Side-chain changes in a nanobody designed against a helix-turn-helix regulator

The target was a helix-turn-helix transcriptional regulator from Bacillota.

Target sequence: MLHSCFPERLKSLRQEKNMLQQDLAEHLKVSKSTISGWEVGRNQPNYDTLIELSIFFGVSVDYLIGRRNY

Starting nanobody (VHH), numbered sequentially along the chain: QVQLQESGGGLVQAGGSLRLSCAASGGTKFIFAMAWFRQAPGKAREFAAGIVVNGAITDYEDSVKGRFTISRDNAKNTMYLQMNSLKPEDTAVYYCAAKVTAKLEGLFEEEKMDYWGKGTQVTVSS

All structures and binding changes described here came from a computational model, and none was observed in an experiment.

The first candidate carried F32I in CDR1 and was predicted to impair binding severely relative to the starting design, which served as the baseline. The binder's Phe32 had rested against Glu52, Ile55 and Phe56 on a target helix. With isoleucine, the model could not place the nanobody reliably. A shorter, branched side chain probably could not cover that surface as a flat ring did, despite being hydrophobic too.

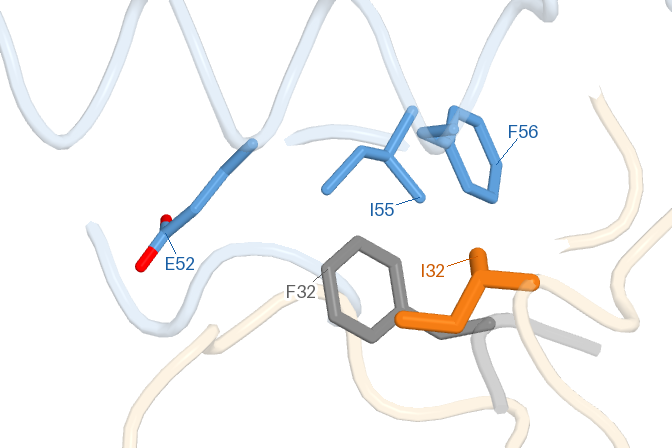
F32I beside target Glu52, Ile55 and Phe56, with the old side chain in gray, the new one in orange and target residues in blue. In every panel, a dashed line is a polar contact in that particular model; the description keeps to bonds found in a majority of the models.

L104N, in CDR3, was predicted to impair binding greatly. The binder's Leu104 had packed against target Ile51 and Glu52 while its backbone hydrogen-bonded to Glu52, and the variant had no dependable bound structure. Asparagine is close to leucine in size but ends in a polar amide, which was likely a poor partner for the hydrocarbon surface there.

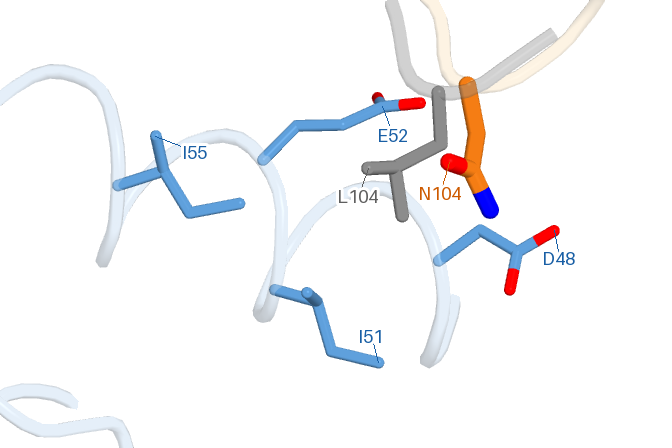
L104N laid onto the earlier design's pose, with target Asp48, Ile51, Glu52 and Ile55.

The next candidate, L104G, brought a large predicted impairment of binding, and its position on the target was uncertain. Glycine could in principle still make the backbone hydrogen bond to target Glu52, but it has no side chain to lay against target Ile51. Lost packing, perhaps with a more flexible loop, was the likely cost.

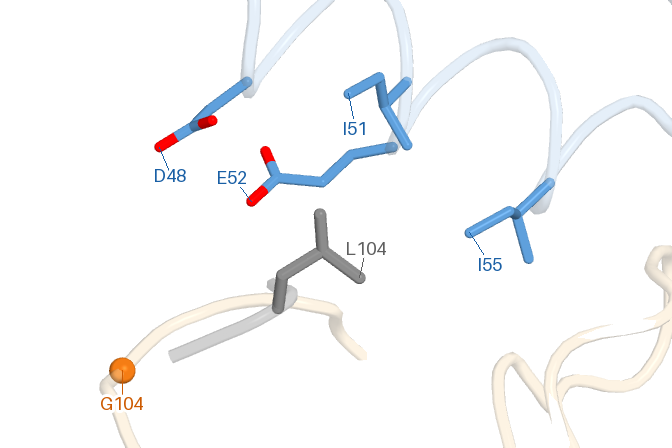
L104G superimposed on the earlier design's pose, near target Asp48, Ile51, Glu52 and Ile55.

F32W enlarged the ring at binder position 32 and was predicted to impair binding sharply. No trustworthy complex emerged to show whether tryptophan could keep the contacts with target Glu52, Ile55 and Phe56. Taken with F32I, this suggested that the site selected for phenylalanine's particular size and shape, since neither aromatic nor hydrophobic character was enough.

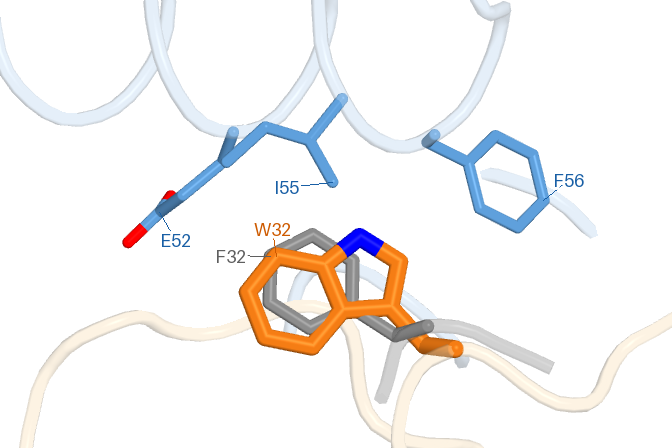
F32W with target Glu52, Ile55 and Phe56.

T101F+A102S altered adjacent CDR3 residues, and together they were predicted to impair binding heavily. In the baseline, Thr101 lay against target Lys29, while Ala102 touched target Phe56 and shared a backbone-to-backbone hydrogen bond with target His27. The candidate could not be placed with confidence. Phenylalanine may have been too bulky, or serine too polar beside an aromatic ring, but the pair did not separate these possibilities.

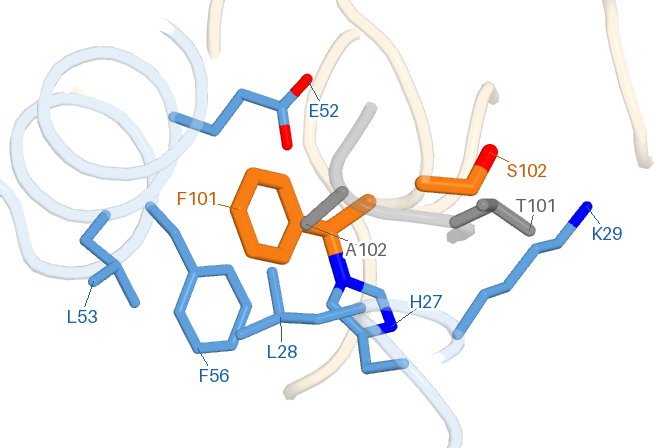
T101F+A102S among target His27, Leu28, Lys29, Glu52 and Phe56.

For F30L+L104F, the prediction was severely impaired binding. The binder's Phe30, in CDR1, had covered target Met19 and His27, and its Leu104 had sat against target Ile51 and Glu52. The candidate gave up a ring at one site and introduced one at the other, leaving no reliable binding mode. Either mismatch in shape could have been responsible.

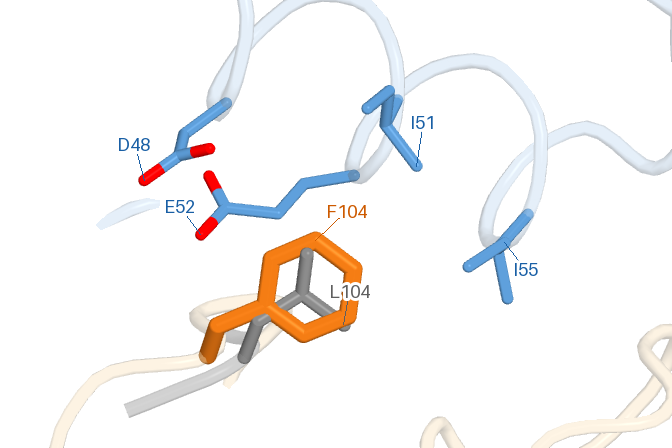
The L104F change beside target Asp48, Ile51, Glu52 and Ile55.

F32L+L104G was predicted to impair binding by a wide margin. Both original side chains had leaned on the target helix that carries Ile51, Glu52, Ile55 and Phe56, and without them the model found no convincing arrangement. Because L104G had already been very damaging alone, this candidate said little about leucine at binder position 32.

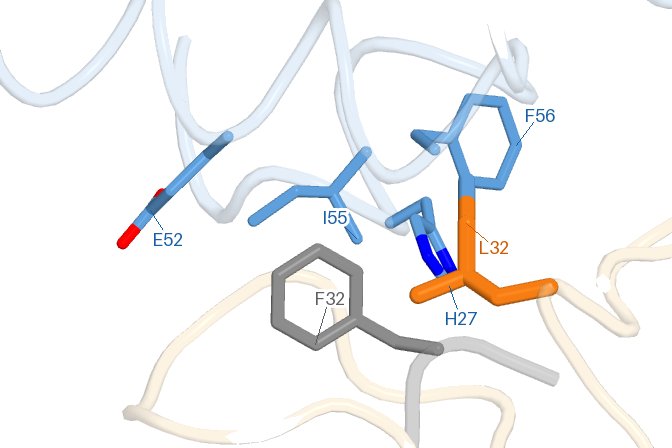
The F32L change with target His27, Glu52, Ile55 and Phe56.

In CDR2, I57K was predicted to impair binding, though less drastically than the preceding changes. The binder's Ile57 had only grazed target Ile55, and lysine made no lasting contact. Binder Asn54 gained a hydrogen bond to the backbone of target Ile55, which evidently did not compensate. A nonpolar residue may have suited the rim of this hydrophobic patch better than a charged one.

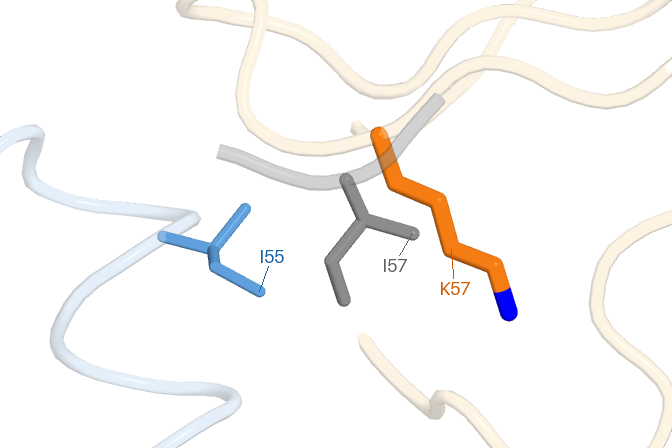
I57K and target Ile55.

With F32G, binding was predicted to be strongly impaired. Glycine removed the whole side chain that had met target Glu52, Ile55 and Phe56, and the nanobody no longer had a well-defined position. It probably left a gap in the interface and loosened CDR1. Isoleucine, tryptophan and glycine had now each failed to stand in for the binder's Phe32, consistent with a need for a close fit.

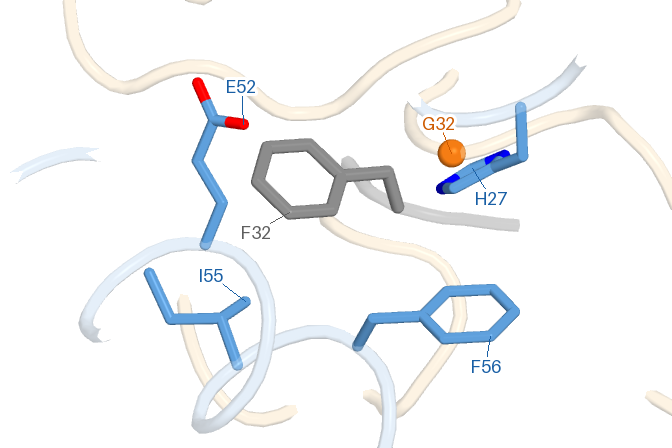
F32G near target His27, Glu52, Ile55 and Phe56.

F30Y was predicted to leave binding essentially unchanged, and the starting design remained the baseline. The binder's Tyr30 lay against target Met19 and His27 just as phenylalanine had. The shared ring appeared to do the work, while the added hydroxyl found no hydrogen-bonding partner on the target.

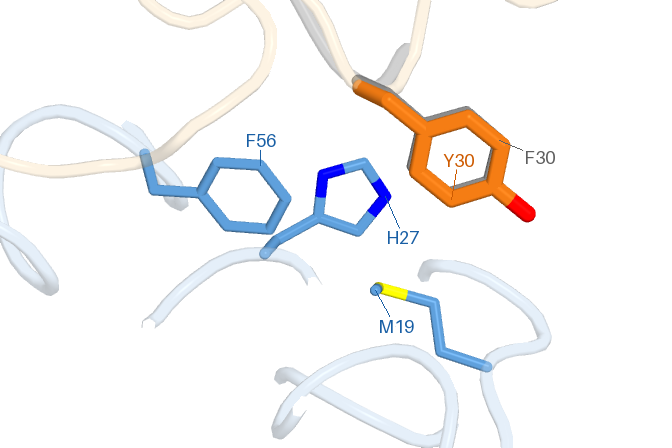
F30Y alongside target Met19, His27 and Phe56.

The conservative pair V53I+L104I was predicted to impair binding. In CDR2, Val53 had packed against target Ile55, whereas the larger isoleucine only brushed it. The binder's Ile104 kept leucine's contacts with target Ile51 and Glu52, including the backbone hydrogen bond, and also reached target Asp48. The looser contact at position 53 might have explained the loss, but neither change was tested alone.

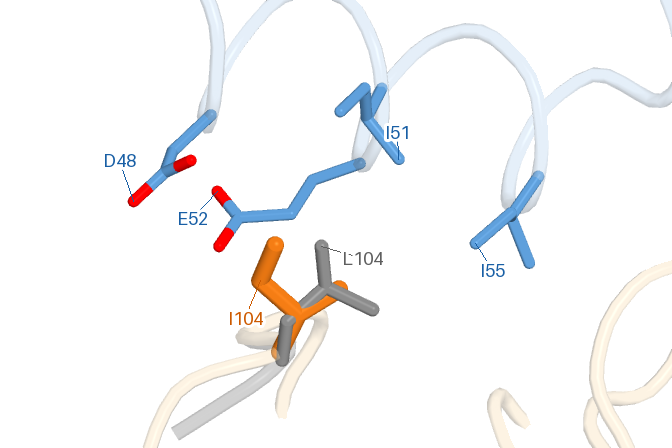
The L104I change with target Asp48, Ile51, Glu52 and Ile55.

N54F+A102I was predicted to improve binding and became the new baseline. In CDR2, Asn54 had touched target Ile55, while Phe54 settled against Gly58 in a target loop, where the lack of a side chain can let a ring approach the backbone. In CDR3, Ile102 kept alanine's backbone hydrogen bond with target His27 and its contact with target Phe56, and added packing against target His27, Leu28 and Glu52.

Other binder residues adjusted as well. Lys29 gained a hydrogen bond to the backbone of target Asn18, and Leu104 reached target Ile55. Binder Lys103 stopped packing against target Leu28 and Glu52 but hydrogen-bonded to the backbone of that leucine. Filling spare room with isoleucine was a plausible source of the gain, although the credit could only go to the pair.

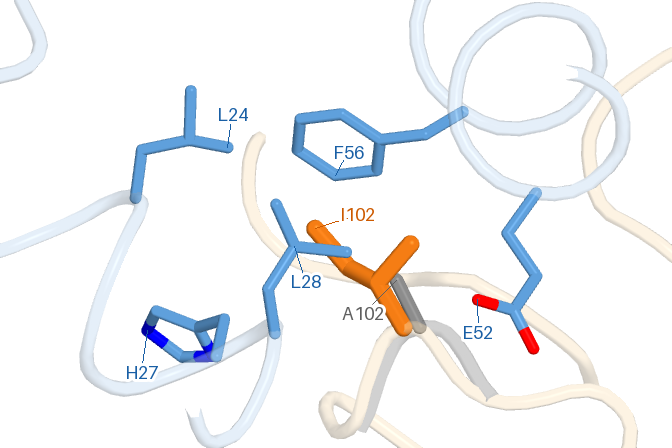
The A102I change among target Leu24, His27, Leu28, Glu52 and Phe56.

Made on this new baseline, V100I was predicted to impair binding greatly. Val100 in CDR3 had both packed against target His27 and hydrogen-bonded to it through the backbone, and isoleucine kept only the hydrogen bond. Binder Phe30 also traded target His27 for Phe56, and binder Lys29 lost its bond to target Asn18. A single extra carbon seemed enough to disturb how CDR1 and CDR3 fitted around the histidine.

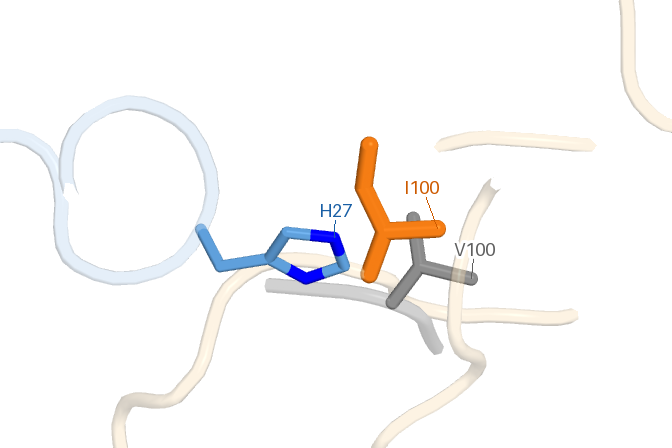
V100I next to target His27.

K103R, in CDR3, had no appreciable predicted effect on binding and was not carried forward. Arginine preserved lysine's hydrogen bond to the backbone of target Leu28, packed against that residue, hydrogen-bonded to target Thr49 and formed a salt bridge with target Glu52. These richer contacts brought no benefit, possibly because polar groups must give up interactions with water in order to pair with each other.

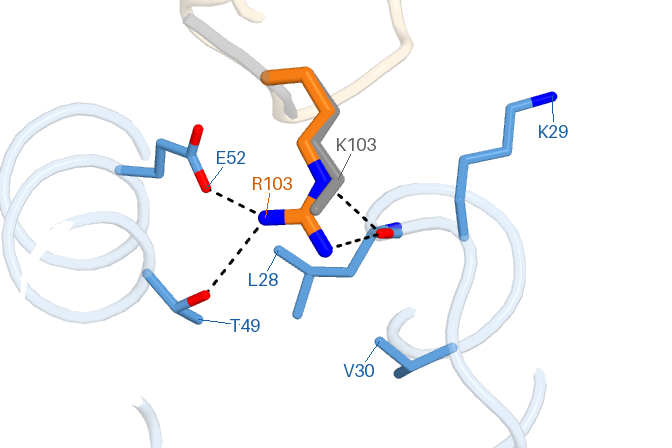
K103R with target Leu28, Lys29, Val30, Thr49 and Glu52.

A large impairment of binding was predicted for I102M. The binder's Ile102 had nestled among target His27, Leu28, Glu52 and Phe56, and with methionine the model gave no secure placement. Methionine is longer, unbranched and more flexible. Since both alanine and isoleucine had been accommodated, the site seemed to favor a compact nonpolar side chain.

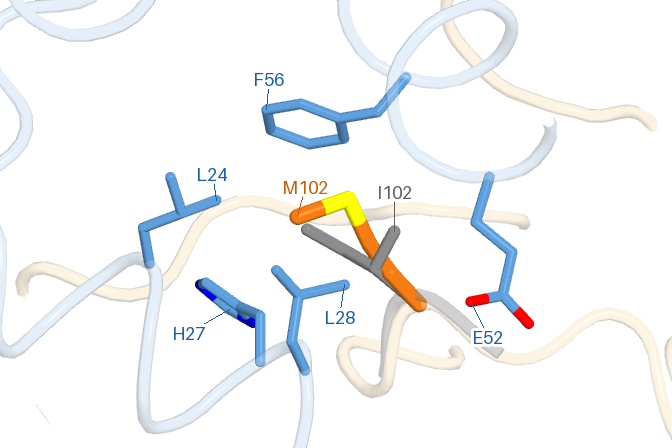
I102M among target Leu24, His27, Leu28, Glu52 and Phe56.

T101V was predicted to improve binding, and it joined N54F+A102I in the baseline. Valine has nearly the shape of threonine, with a methyl in place of the hydroxyl, and it rested against target Lys29 as before. The contacts therefore did not explain the gain. One possibility was that a wholly nonpolar side chain better matched the hydrocarbon stem of that lysine.

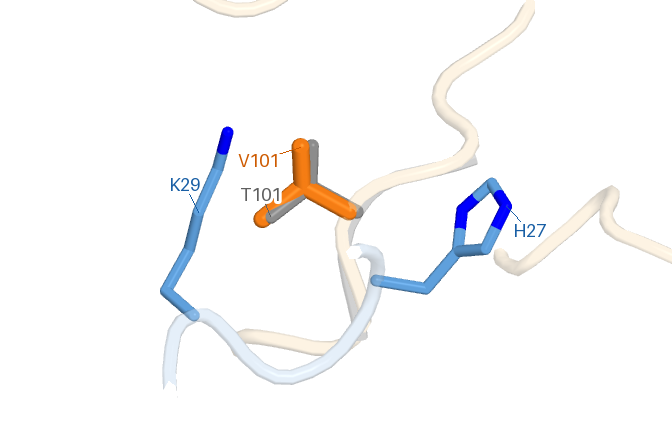
T101V beside target His27 and Lys29.

Back in CDR1, F30V was predicted to impair binding severely. In this baseline the binder's Phe30 spread across target Met19, Asp23 and His27, and the valine variant yielded no credible complex. Valine was probably too short to span that surface. This agreed with the tolerance of tyrosine and, less directly, with the poor showing of the pair containing F30L.

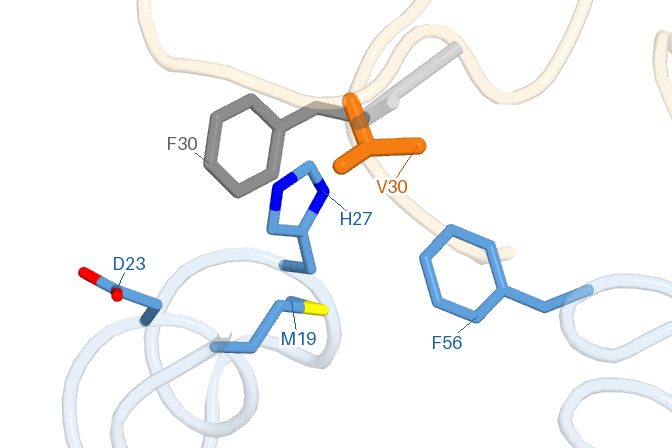
F30V with target Met19, Asp23, His27 and Phe56.

The CDR2 change V52T gave a predicted improvement in binding and was added to the baseline. Threonine packed against target Ile55 as valine had. Nearby, binder Phe54 gained contact with target Phe56 and binder Ile57 settled onto target Ile55, while binder Lys29 lost its hydrogen bond to the backbone of target Lys17. The new hydroxyl made no bond to the target, so the benefit may have come from a better seating of CDR2. The opposite exchange had helped at position 101, a reminder that the value of a hydroxyl depends on its surroundings.

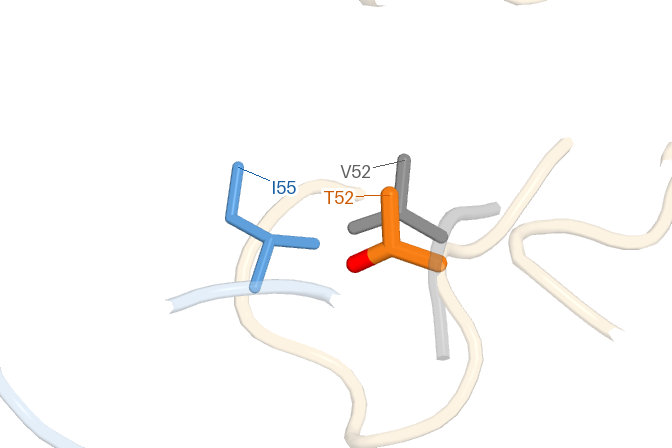
V52T and target Ile55.

V53E, also in CDR2, was predicted to impair binding sharply and was not kept. The binder's Val53 by now lay against target Phe56, and glutamate exchanged that contact for a salt bridge with target Lys17. Binder Lys29 lost its hydrogen bonds to target Lys17 and Asn18, although binder Phe30 gained a backbone hydrogen bond to target His27 and binder Ala56 met target Ile55. The charge pair apparently could not repay the lost nonpolar packing and the disturbance to CDR1.

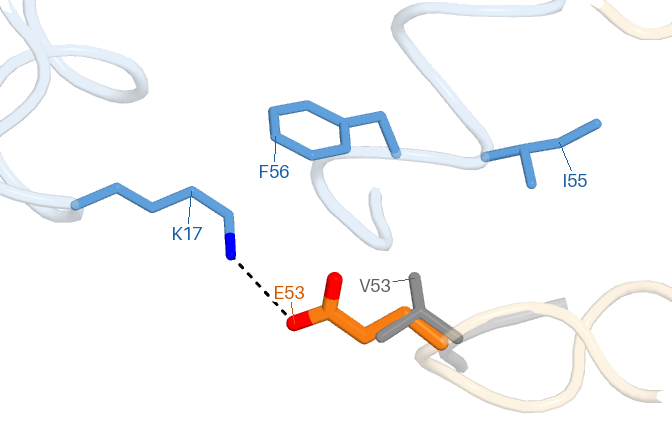
V53E near target Lys17, Ile55 and Phe56.

The best design overall carried V52T+N54F+T101V+A102I. It was predicted to bind far better than the starting nanobody, and its interface was modelled with confidence.

Final sequence: QVQLQESGGGLVQAGGSLRLSCAASGGTKFIFAMAWFRQAPGKAREFAAGITVFGAITDYEDSVKGRFTISRDNAKNTMYLQMNSLKPEDTAVYYCAAKVVIKLEGLFEEEKMDYWGKGTQVTVSS

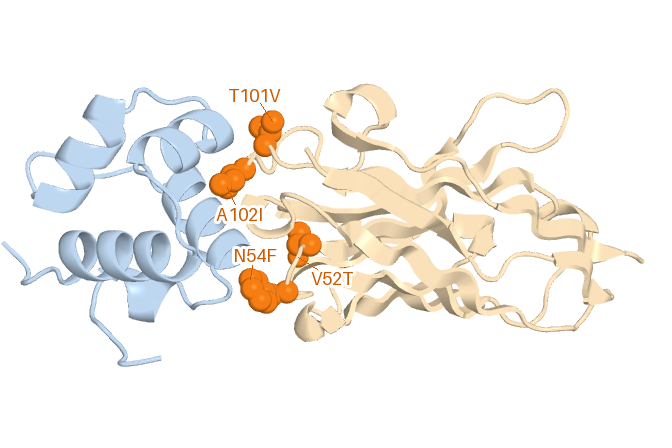
The whole final complex, with the target in pale blue, the binder in pale orange and the side chains that differ from the start as orange spheres.

Taken together, the predictions favored closely fitted, mostly nonpolar side chains over the target's helical surface at His27, Leu28, Glu52, Ile55 and Phe56. In the binder's CDR1, that meant phenylalanine at position 32 and an aromatic ring, phenylalanine or tyrosine, at position 30. In CDR3, it meant valines at 100 and 101, isoleucine at 102 and leucine at 104, supported by backbone hydrogen bonds to target His27 and Glu52, with either lysine or arginine at 103. In CDR2, the favored set was Thr52, Val53, Phe54 and Ile57, lying along the target from Ile55 to Gly58, with the caveat that binder Phe54 and Ile102 were introduced together.

The predictions disfavored trimming the binder's side chains at 30, 32 or 104, enlarging those at 32 or 100, putting a long flexible residue at 102 or a polar amide at 104, and placing glutamate at 53 or lysine at 57. New salt bridges brought no predicted gain in the candidates that formed them, and matching the shape of this target appeared to matter more than pairing with its charges.